Designing a minibinder against a PadR family protein

The target is a transcription regulator PadR N-terminal domain-containing protein from unclassified Candidatus Rokubacteria, possibly one domain of it: MKVPRLSETEILIASAISGKELYGLQIVDEVLALTRGKRRISLGGLYTTLHRMESKKLVTSRWGETVDDRQGARRRYYKIAGLGARALSETELVLGPALRLAHGMAGGR

The starting binder has 74 residues: SEIEELFAALNEQNRLFKGTNDNEKIKEYRKRVEKIIERLKELQAHPPSAAERYALDIAFDLAELIIKRMKANQ

The two are predicted to dock like this:
């Protein structure tokens, strides 16, 4: 039952797709937005990380409908899996207190 | 790799599109993107590694966005 440890990029992707179902470029845009413009995942980094996350069962994907602007090709959508959501929760459990301590928030809720 | 070259080609057509208001040039750039999409469809039909599959998925997303923007300008 061991929950895998997430890399920074995996944390960002998992956060971006939490409660959502997004295709690749939407994930790039969501990570950029949630990091307030500080992180733009490269296309190479995105597909490498999604591949790794899917093989670890942290995310699932499905084909969407045909799209006219793709000349009939389909979009691939990604959503967080249960293991991915637990891994993200474990990350907050471990890192949250340390960050709060560093900012003088130790002992608060 | 061919997928990296197709990404570069897509980005180049988008750059050229953004740098012009000439409708005849935009039509030319759109035709180039449409050819890239047909090549992406060929690559997707011969299933590559899982990593290449993800790269193709992203390339299709980018191409779709570019086509939509070009159509909005016509």
């Amino acid at each position: 039952m061991k929950v895998p440890r997430l890399s920074e990029t995996e944390i960002l992707i998992a956060s971006a797709i939490s409660g959502k179902e997004l295709y690749g470029l939407q994930i790039v845009d969501e990570v950029l937005a949630l990091t307030r413009g500080k992180r733009r995942i490269s296309l190479g980094g995105l597909y490498t990380t999604l591949h790794r996350m899917e093989s670890k069962k942290l995310v699932t994907s499905r084909w969407g409908e045909t799209v006219d602007d793709r000349q009939g090709a389909r979009r691939r959508y990604y959503k967080i899996a249960g293991l991915g959501a637990r891994a993200l929760s474990e990350t907050e459990l471990v890192l949250g207190p340390a960050l709060r301590l560093a900012h003088g928030m130790a002992g608060g809720r | 790799s061919e997928i990296e070259e197709l990404f570069a080609a897509l980005n180049e057509q988008n750059r050229l599109f953004k740098g012009t208001n000439d409708n005849e040039k935009i039509k030319e750039y759109r035709k180039r993107v449409e050819k890239i999409i047909e090549r992406l469809k060929e690559l997707q039909a011969h299933p590559p590694s899982a990593a290449e599959r993800y790269a193709l998925d992203i390339a299709f997303d980018l191409a779709e966005l570019i086509i939509k923007r070009m159509k909005a300008n016509q």

The site combines a largely hydrophobic helical surface (target Leu25, Leu43 and Tyr47, with His51 and Glu54 nearby), strands bearing target Trp63 and Arg76, and a polar loop with target Asp69, Arg70, Gln71 and Arg75. The binder's helix 3 spans the site, while helix 2 meets the loop. Below, target residues are always marked as such, and all others are the binder's. All structures and binding effects here are computed predictions, not measurements.

1. Glu64His + Ile67Arg ranks far lower than the starting design, the initial running best. On helix 3, Glu64 forms salt bridges with target Arg70 and Arg75, and Ile67 rests against target Asp69. The model cannot place the new design reliably, plausibly because it removes a negative charge and adds a positive one beside the arginines.

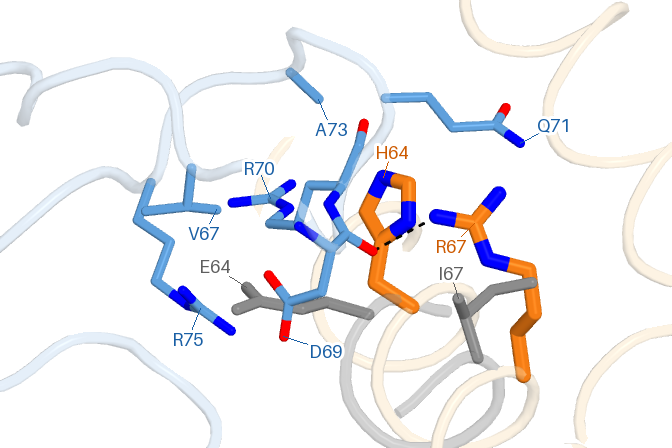
Glu64His + Ile67Arg, with old side chains gray, new ones orange, and target residues, including Asp69, Arg70 and Arg75, blue. Each close-up shows one of several predicted models, with close polar atoms joined by dashes; the discussion ignores those that don't recur across predictions.

2. Glu34Leu + Phe60Lys + Leu65Phe is predicted to be very damaging. Originally, Glu34 on helix 2 meets target Gln71, while on helix 3 Phe60 lies against target Arg70 and Ala73, and Leu65 against target Leu25. No dependable complex emerges. Lysine may repel the arginine, and phenylalanine may crowd the leucine.

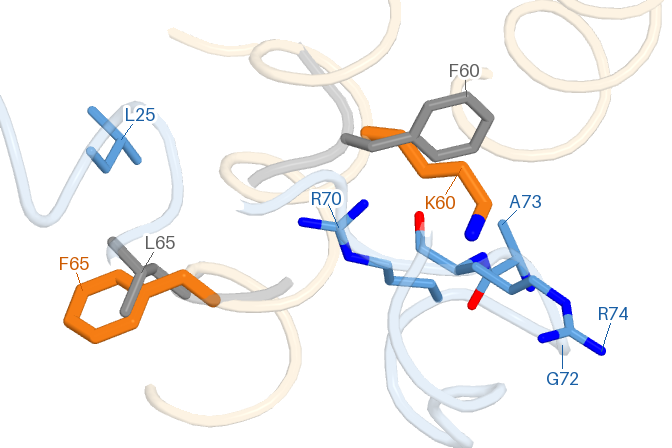
Leu65Phe + Phe60Lys overlaid on the earlier pose, near target Leu25, Arg70 and Ala73.

3. Ile37Lys + Tyr54Arg + Asp61Leu is much less likely to bind, by the model. It replaces a helix 2 contact with the target loop and two helix 3 contacts: Tyr54 against target Tyr47 and His51, and Asp61 paired with target Arg70. Its placement is uncertain, but the shift toward positive charge probably suits this arginine-rich site poorly.

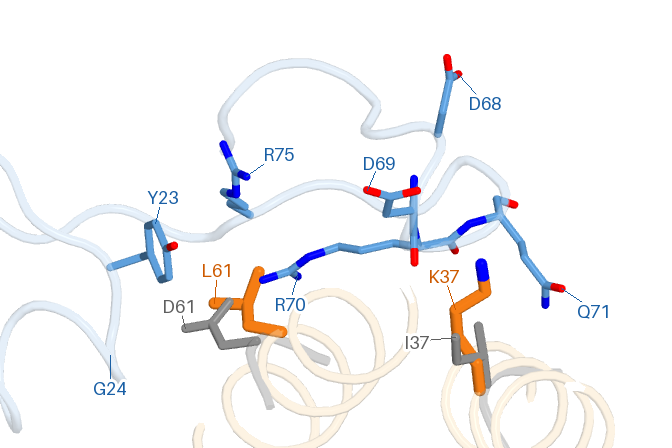
Asp61Leu + Ile37Lys overlaid on the earlier pose, near target Arg70 and Gln71.

4. Ile37Trp + Glu38Asn + Ile67Tyr is predicted to be tolerated, ranking about level, and is not kept. Tryptophan retains the contacts with target Arg70 and Gln71, Asn38 on helix 2 loses a hydrogen bond to target Gln71, and Tyr67 leaves target Asp69. Salt bridges from Arg53 to target Glu54 and Lys71 to target Asp69 also vanish, suggesting they are dispensable, although a new contact between Asp57 and target Trp63 may compensate.

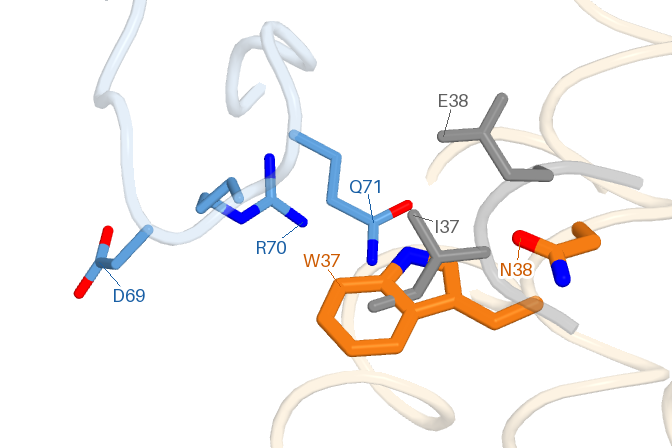
Ile37Trp + Glu38Asn beside target Asp69, Arg70 and Gln71.

5. Glu38Pro + Arg53Glu + Tyr54Val scores below the running best, and its binding mode is unresolved. Proline may distort helix 2. On helix 3, Glu53 would put an acid opposite target Glu54, and valine lacks the ring that reaches target Tyr47 and His51.

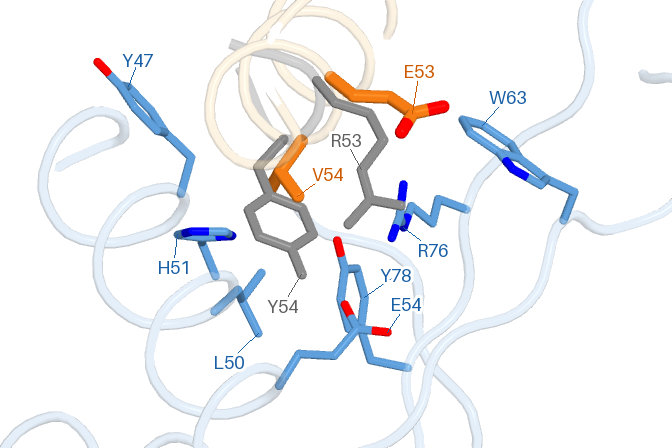
Tyr54Val + Arg53Glu with target Tyr47, His51 and Glu54.

6. Glu52Arg + Asp57Leu + Ile58Ala ranks far higher and becomes the running best, carrying all three helix 3 replacements forward. Where Asp57 only grazes target Arg76 and Tyr78, leucine nestles against target Tyr47, Trp63 and Arg76. Position 58 shifts from target Leu43 to Tyr47, position 52 makes no lasting contact either way, and Lys71 loses its salt bridge. A hydrophobic side chain among aromatic rings, with a small neighbour allowing close approach, is a likely explanation, though no replacement is tested alone.

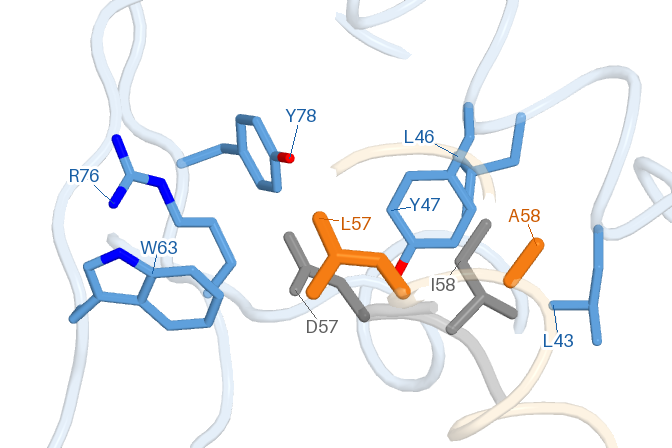
Asp57Leu + Ile58Ala among target Leu43, Tyr47, Trp63 and Arg76.

7. Glu38Asn + Arg53Asn + Leu62Pro is expected to be a much weaker binder. With no reliable complex to inspect, the causes are inferred. Asn53 cannot keep the salt bridge to target Glu54, and although Leu62 only skims target Leu43, proline there could break helix 3. Glu38Asn, part of the tolerated design 4, is less suspect.

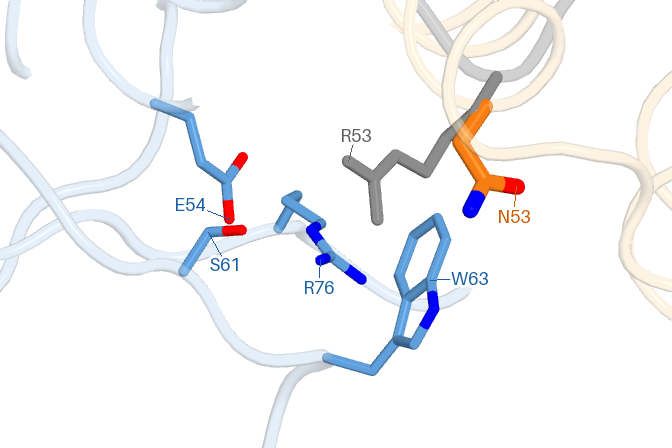
Arg53Asn near target Glu54, Trp63 and Arg76.

8. Ala58Leu + Glu64Thr ranks lower than the running best. Leu58 keeps target Tyr47 and adds target Leu43 and Gly44, but the short, neutral Thr64 gives up the salt bridges to target Arg70 and Arg75. Extra packing apparently fails to make up for charge pairing, and bulk at 58 may itself be a cost.

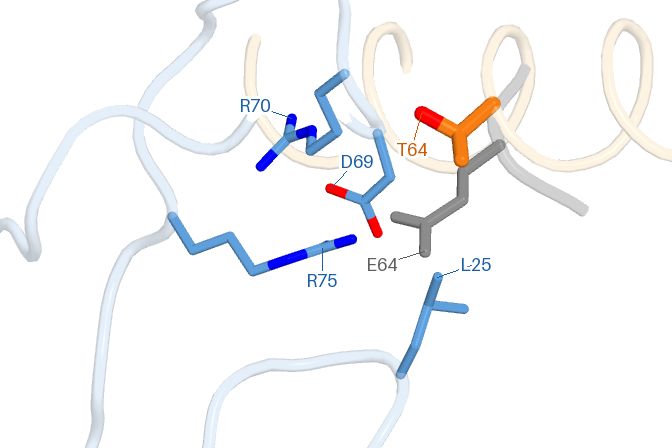
Glu64Thr with target Leu25, Arg70 and Arg75.

9. Lys41Val + Leu57Met + Asp61Tyr scores far below the running best. Beforehand, Lys41 on helix 2 hydrogen bonds to the backbone of target Gln71, while Asp61 sits against target Leu25 and Leu43, hydrogen bonds to target Tyr47 and pairs with target Arg70. The model finds no convincing fit afterward. Tyrosine may be too large for that niche, and the effect of the flexible Met57 cannot be separated.

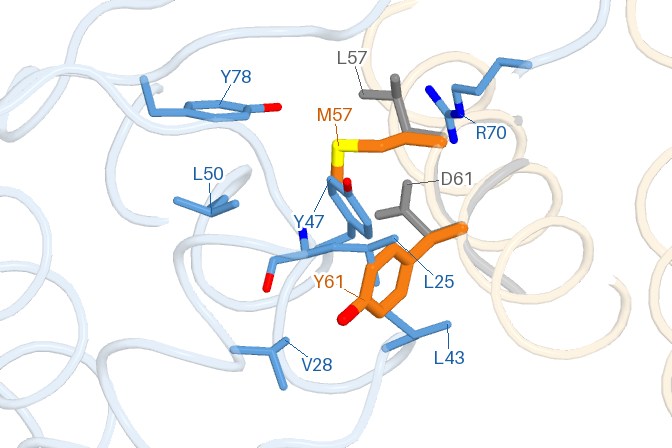
Leu57Met + Asp61Tyr overlaid on the earlier pose, near target Leu25, Tyr47 and Arg70.

10. Tyr54Ser + Asp61Ile is predicted to be severely damaging, leaving no trustworthy arrangement. Serine is probably too small to cover target Tyr47 and His51, and isoleucine can supply neither the hydrogen bond nor the salt bridge of the Asp61 side chain.

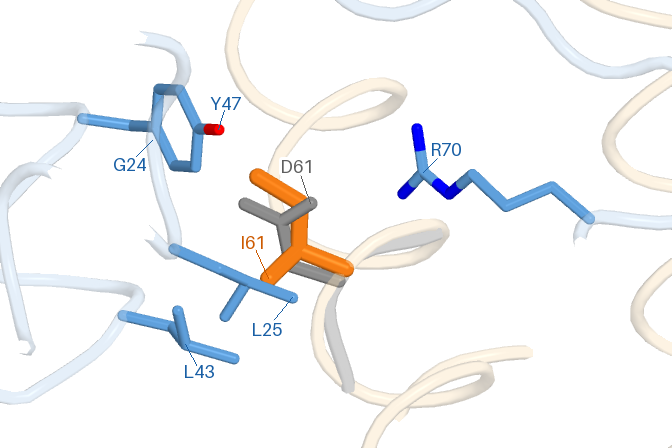
Asp61Ile overlaid on the earlier pose, near target Leu43, Tyr47 and Arg70.

11. Glu38Lys + Lys41Ala scores about the same as the running best, which stays. Both positions lose their hydrogen bonds to target Gln71, although Lys38 still touches it. Elsewhere on helix 2, Ile37 gains target Arg70, and Gln44 meets target Ala73 and hydrogen bonds to the backbone of target Arg74. One set of loop contacts seems to substitute for another.

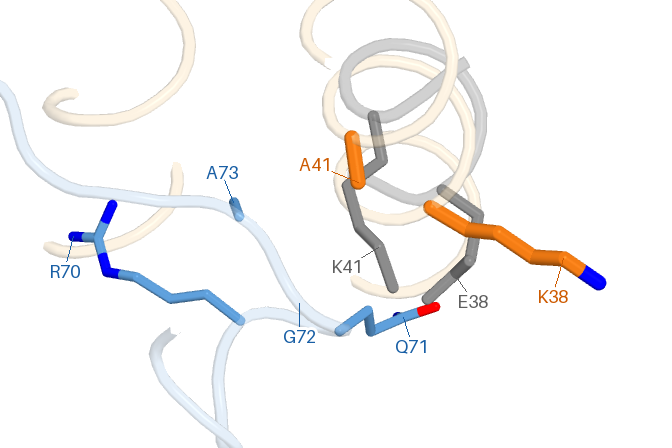
Lys41Ala + Glu38Lys beside target Arg70, Gln71 and Ala73.

12. Leu57Lys + Ala58Glu + Leu65Met is far less likely to bind, by the model, which cannot settle on a complex. Burying two charged side chains where nonpolar ones meet target Tyr47 and Trp63 is probably costly. Methionine opposite target Leu25 is chemically milder, but its share is unknown.

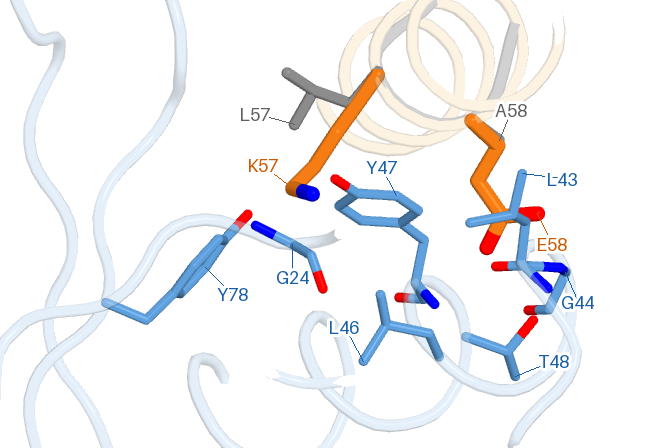
Ala58Glu + Leu57Lys overlaid on the earlier pose, near target Leu43, Tyr47 and Tyr78.

13. Arg53Glu + Glu64Tyr + Ile66Met ranks far lower. Position 53 lets go of target Glu54 and Trp63, and Tyr64 leans on target Arg70 without either of glutamate's salt bridges. Position 66 on helix 3 has no stable target contact before or after, so the losses at 53 and 64 are the likelier causes.

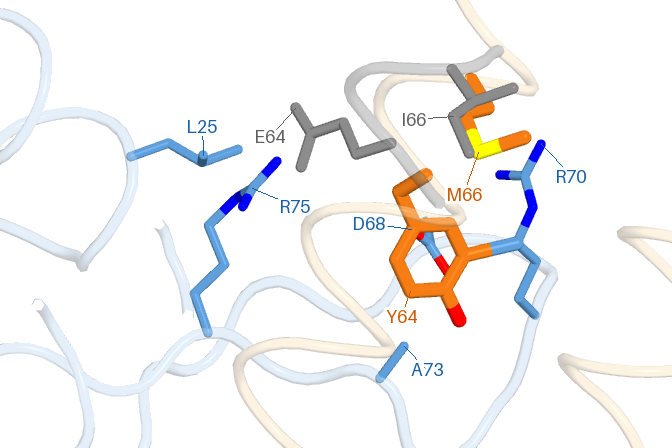
Glu64Tyr + Ile66Met with target Leu25, Arg70 and Arg75.

14. Glu38Gly + Glu64Gln is expected to be a far weaker binder. Glutamine has nearly the shape of glutamate, yet only brushes target Arg70 and Arg75, which suggests that charge matters at 64. Gly38 may contribute too, since it loses target Gln71 and could loosen helix 2.

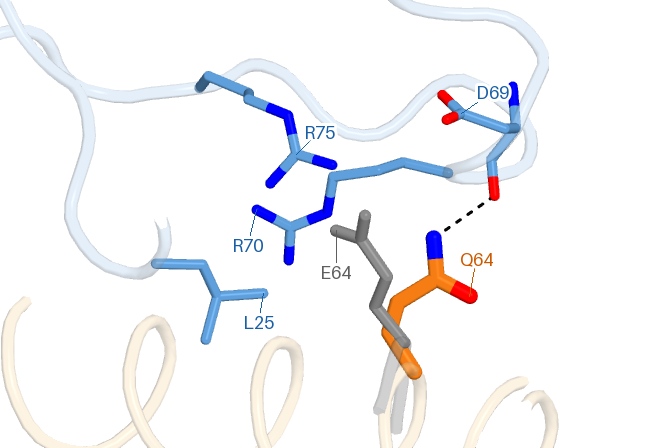
Glu64Gln beside target Asp69, Arg70 and Arg75.

15. Gln44Asn + Leu57Asp + Glu64Tyr scores far below the running best and cannot be positioned with confidence. Gln44 has only a marginal contact with target Trp63 to lose. More probably, the harm comes from returning an acid to the aromatic patch while removing the one that pairs with target Arg70 and Arg75.

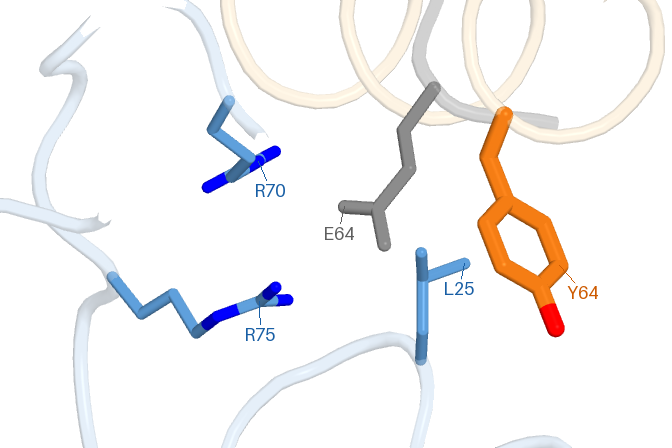
Glu64Tyr overlaid on the earlier pose, near target Leu25, Arg70 and Arg75.

16. Ile37Thr + Asp61Ser is predicted to be damaging. Thr37 still touches target Gln71, and Ser61 keeps aspartate's packing and its hydrogen bond to target Tyr47, but not the salt bridge to target Arg70. That partial mimicry may explain why the drop is smaller than in designs with leucine, tyrosine or isoleucine at 61.

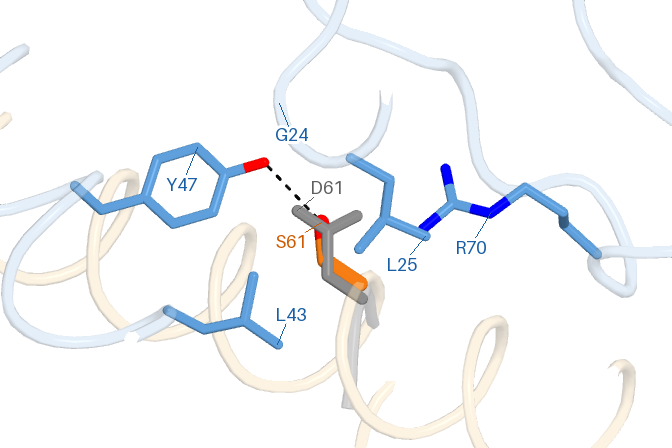
Asp61Ser among target Leu25, Leu43, Tyr47 and Arg70.

17. Ile37Lys + Leu62Met ranks far lower than the running best. Position 37 still meets target Gln71, and 62 still hardly reaches target Leu43. Glu64 loses target Leu25 while Lys41 and Tyr54 gain packing, so the contacts do not explain so large a fall. Repulsion between Lys37 and target Arg70 is one possibility.

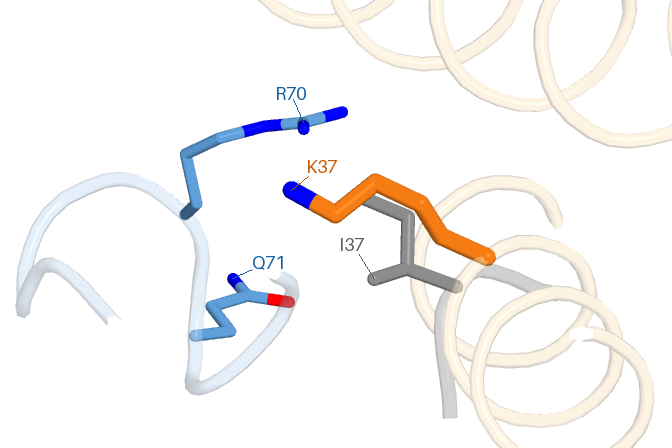
Ile37Lys beside target Arg70 and Gln71.

18. Lys41Ala + Phe60Leu is predicted to be advantageous, and both replacements join the running best. Leu60 keeps target Ala73 and packs against target Arg70 in place of a backbone hydrogen bond. Ala41 gives up the bond to target Gln71, while Ile37 gains target Arg70 and Gln44 gains target Ala73 and Arg74. Design 11 shows those same gains without improving, so the benefit may lie in Leu60 or in the combination.

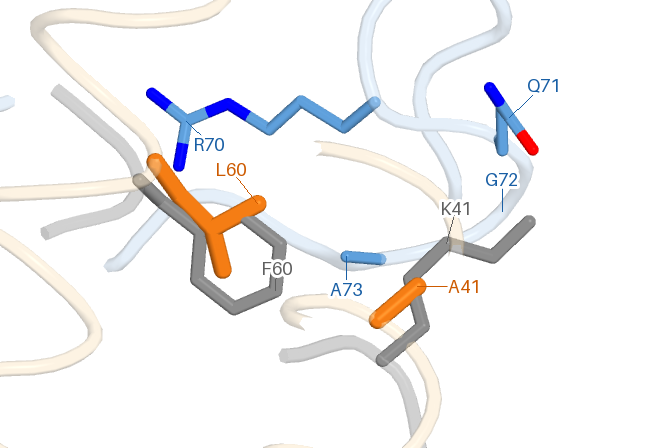
Phe60Leu + Lys41Ala with target Arg70, Gln71 and Ala73.

19. Asn14Glu + Ala41Lys + Ala58Phe scores far below the new running best. Position 14 on helix 1 stays out of steady contact, Lys41 regains the backbone of target Gln71, and Phe58 adds target Gly44. However, Ile37 loses target Arg70, and the hydrogen bonds from Glu34 to target Gln71 and Tyr54 to target His51 disappear. The large ring may shift the binder out of register despite added packing.

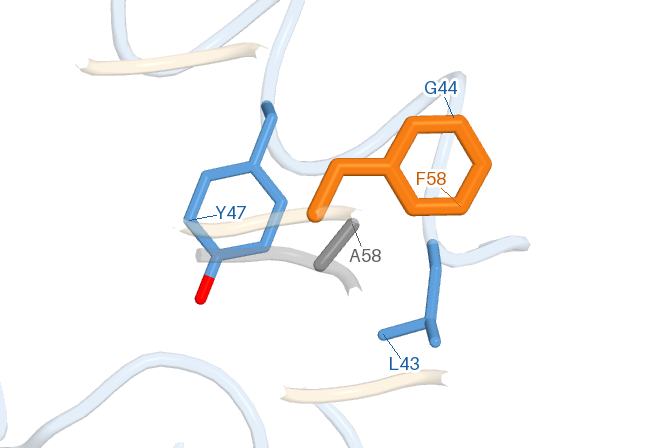
Ala58Phe against target Leu43, Gly44 and Tyr47.

The overall best is design 18, which ranks far higher than the start and has a confidently predicted interface. It carries Lys41Ala + Glu52Arg + Asp57Leu + Ile58Ala + Phe60Leu: SEIEELFAALNEQNRLFKGTNDNEKIKEYRKRVEKIIERLAELQAHPPSAARRYALLAALDLAELIIKRMKANQ

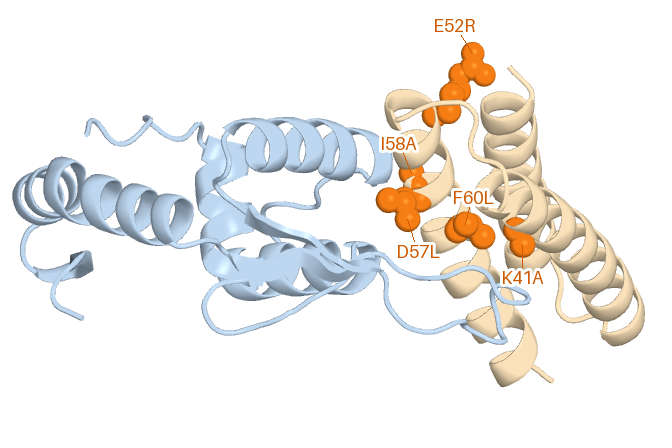
The final complex, with the target pale blue, the binder pale orange and side chains that differ from the start as orange spheres.

Against this target, the predictions favor an interface carried by helix 3, with a nonpolar patch followed by two acids. The patch has an aromatic Tyr54 on target Tyr47 and His51, a hydrophobic Leu57 against target Tyr47 and Trp63, and a small Ala58 beside target Leu43. Asp61 pairs with target Arg70, and Glu64 with target Arg70 and Arg75. Every design that replaces either acid ranks lower, though always alongside other changes. Leucines at 60 and 65 cover target Ala73 and Leu25.

On helix 2, the predictions favor a hydrophobic residue at 37, and alanine at 41 accompanies a hydrogen bond from Gln44 to the target loop. Positions 38 and 67 appear more forgiving. They disfavor designs with charge at 57 or 58, bulk at 58 or 61, lysine at 37 or 60 near target Arg70, or proline within either binding helix.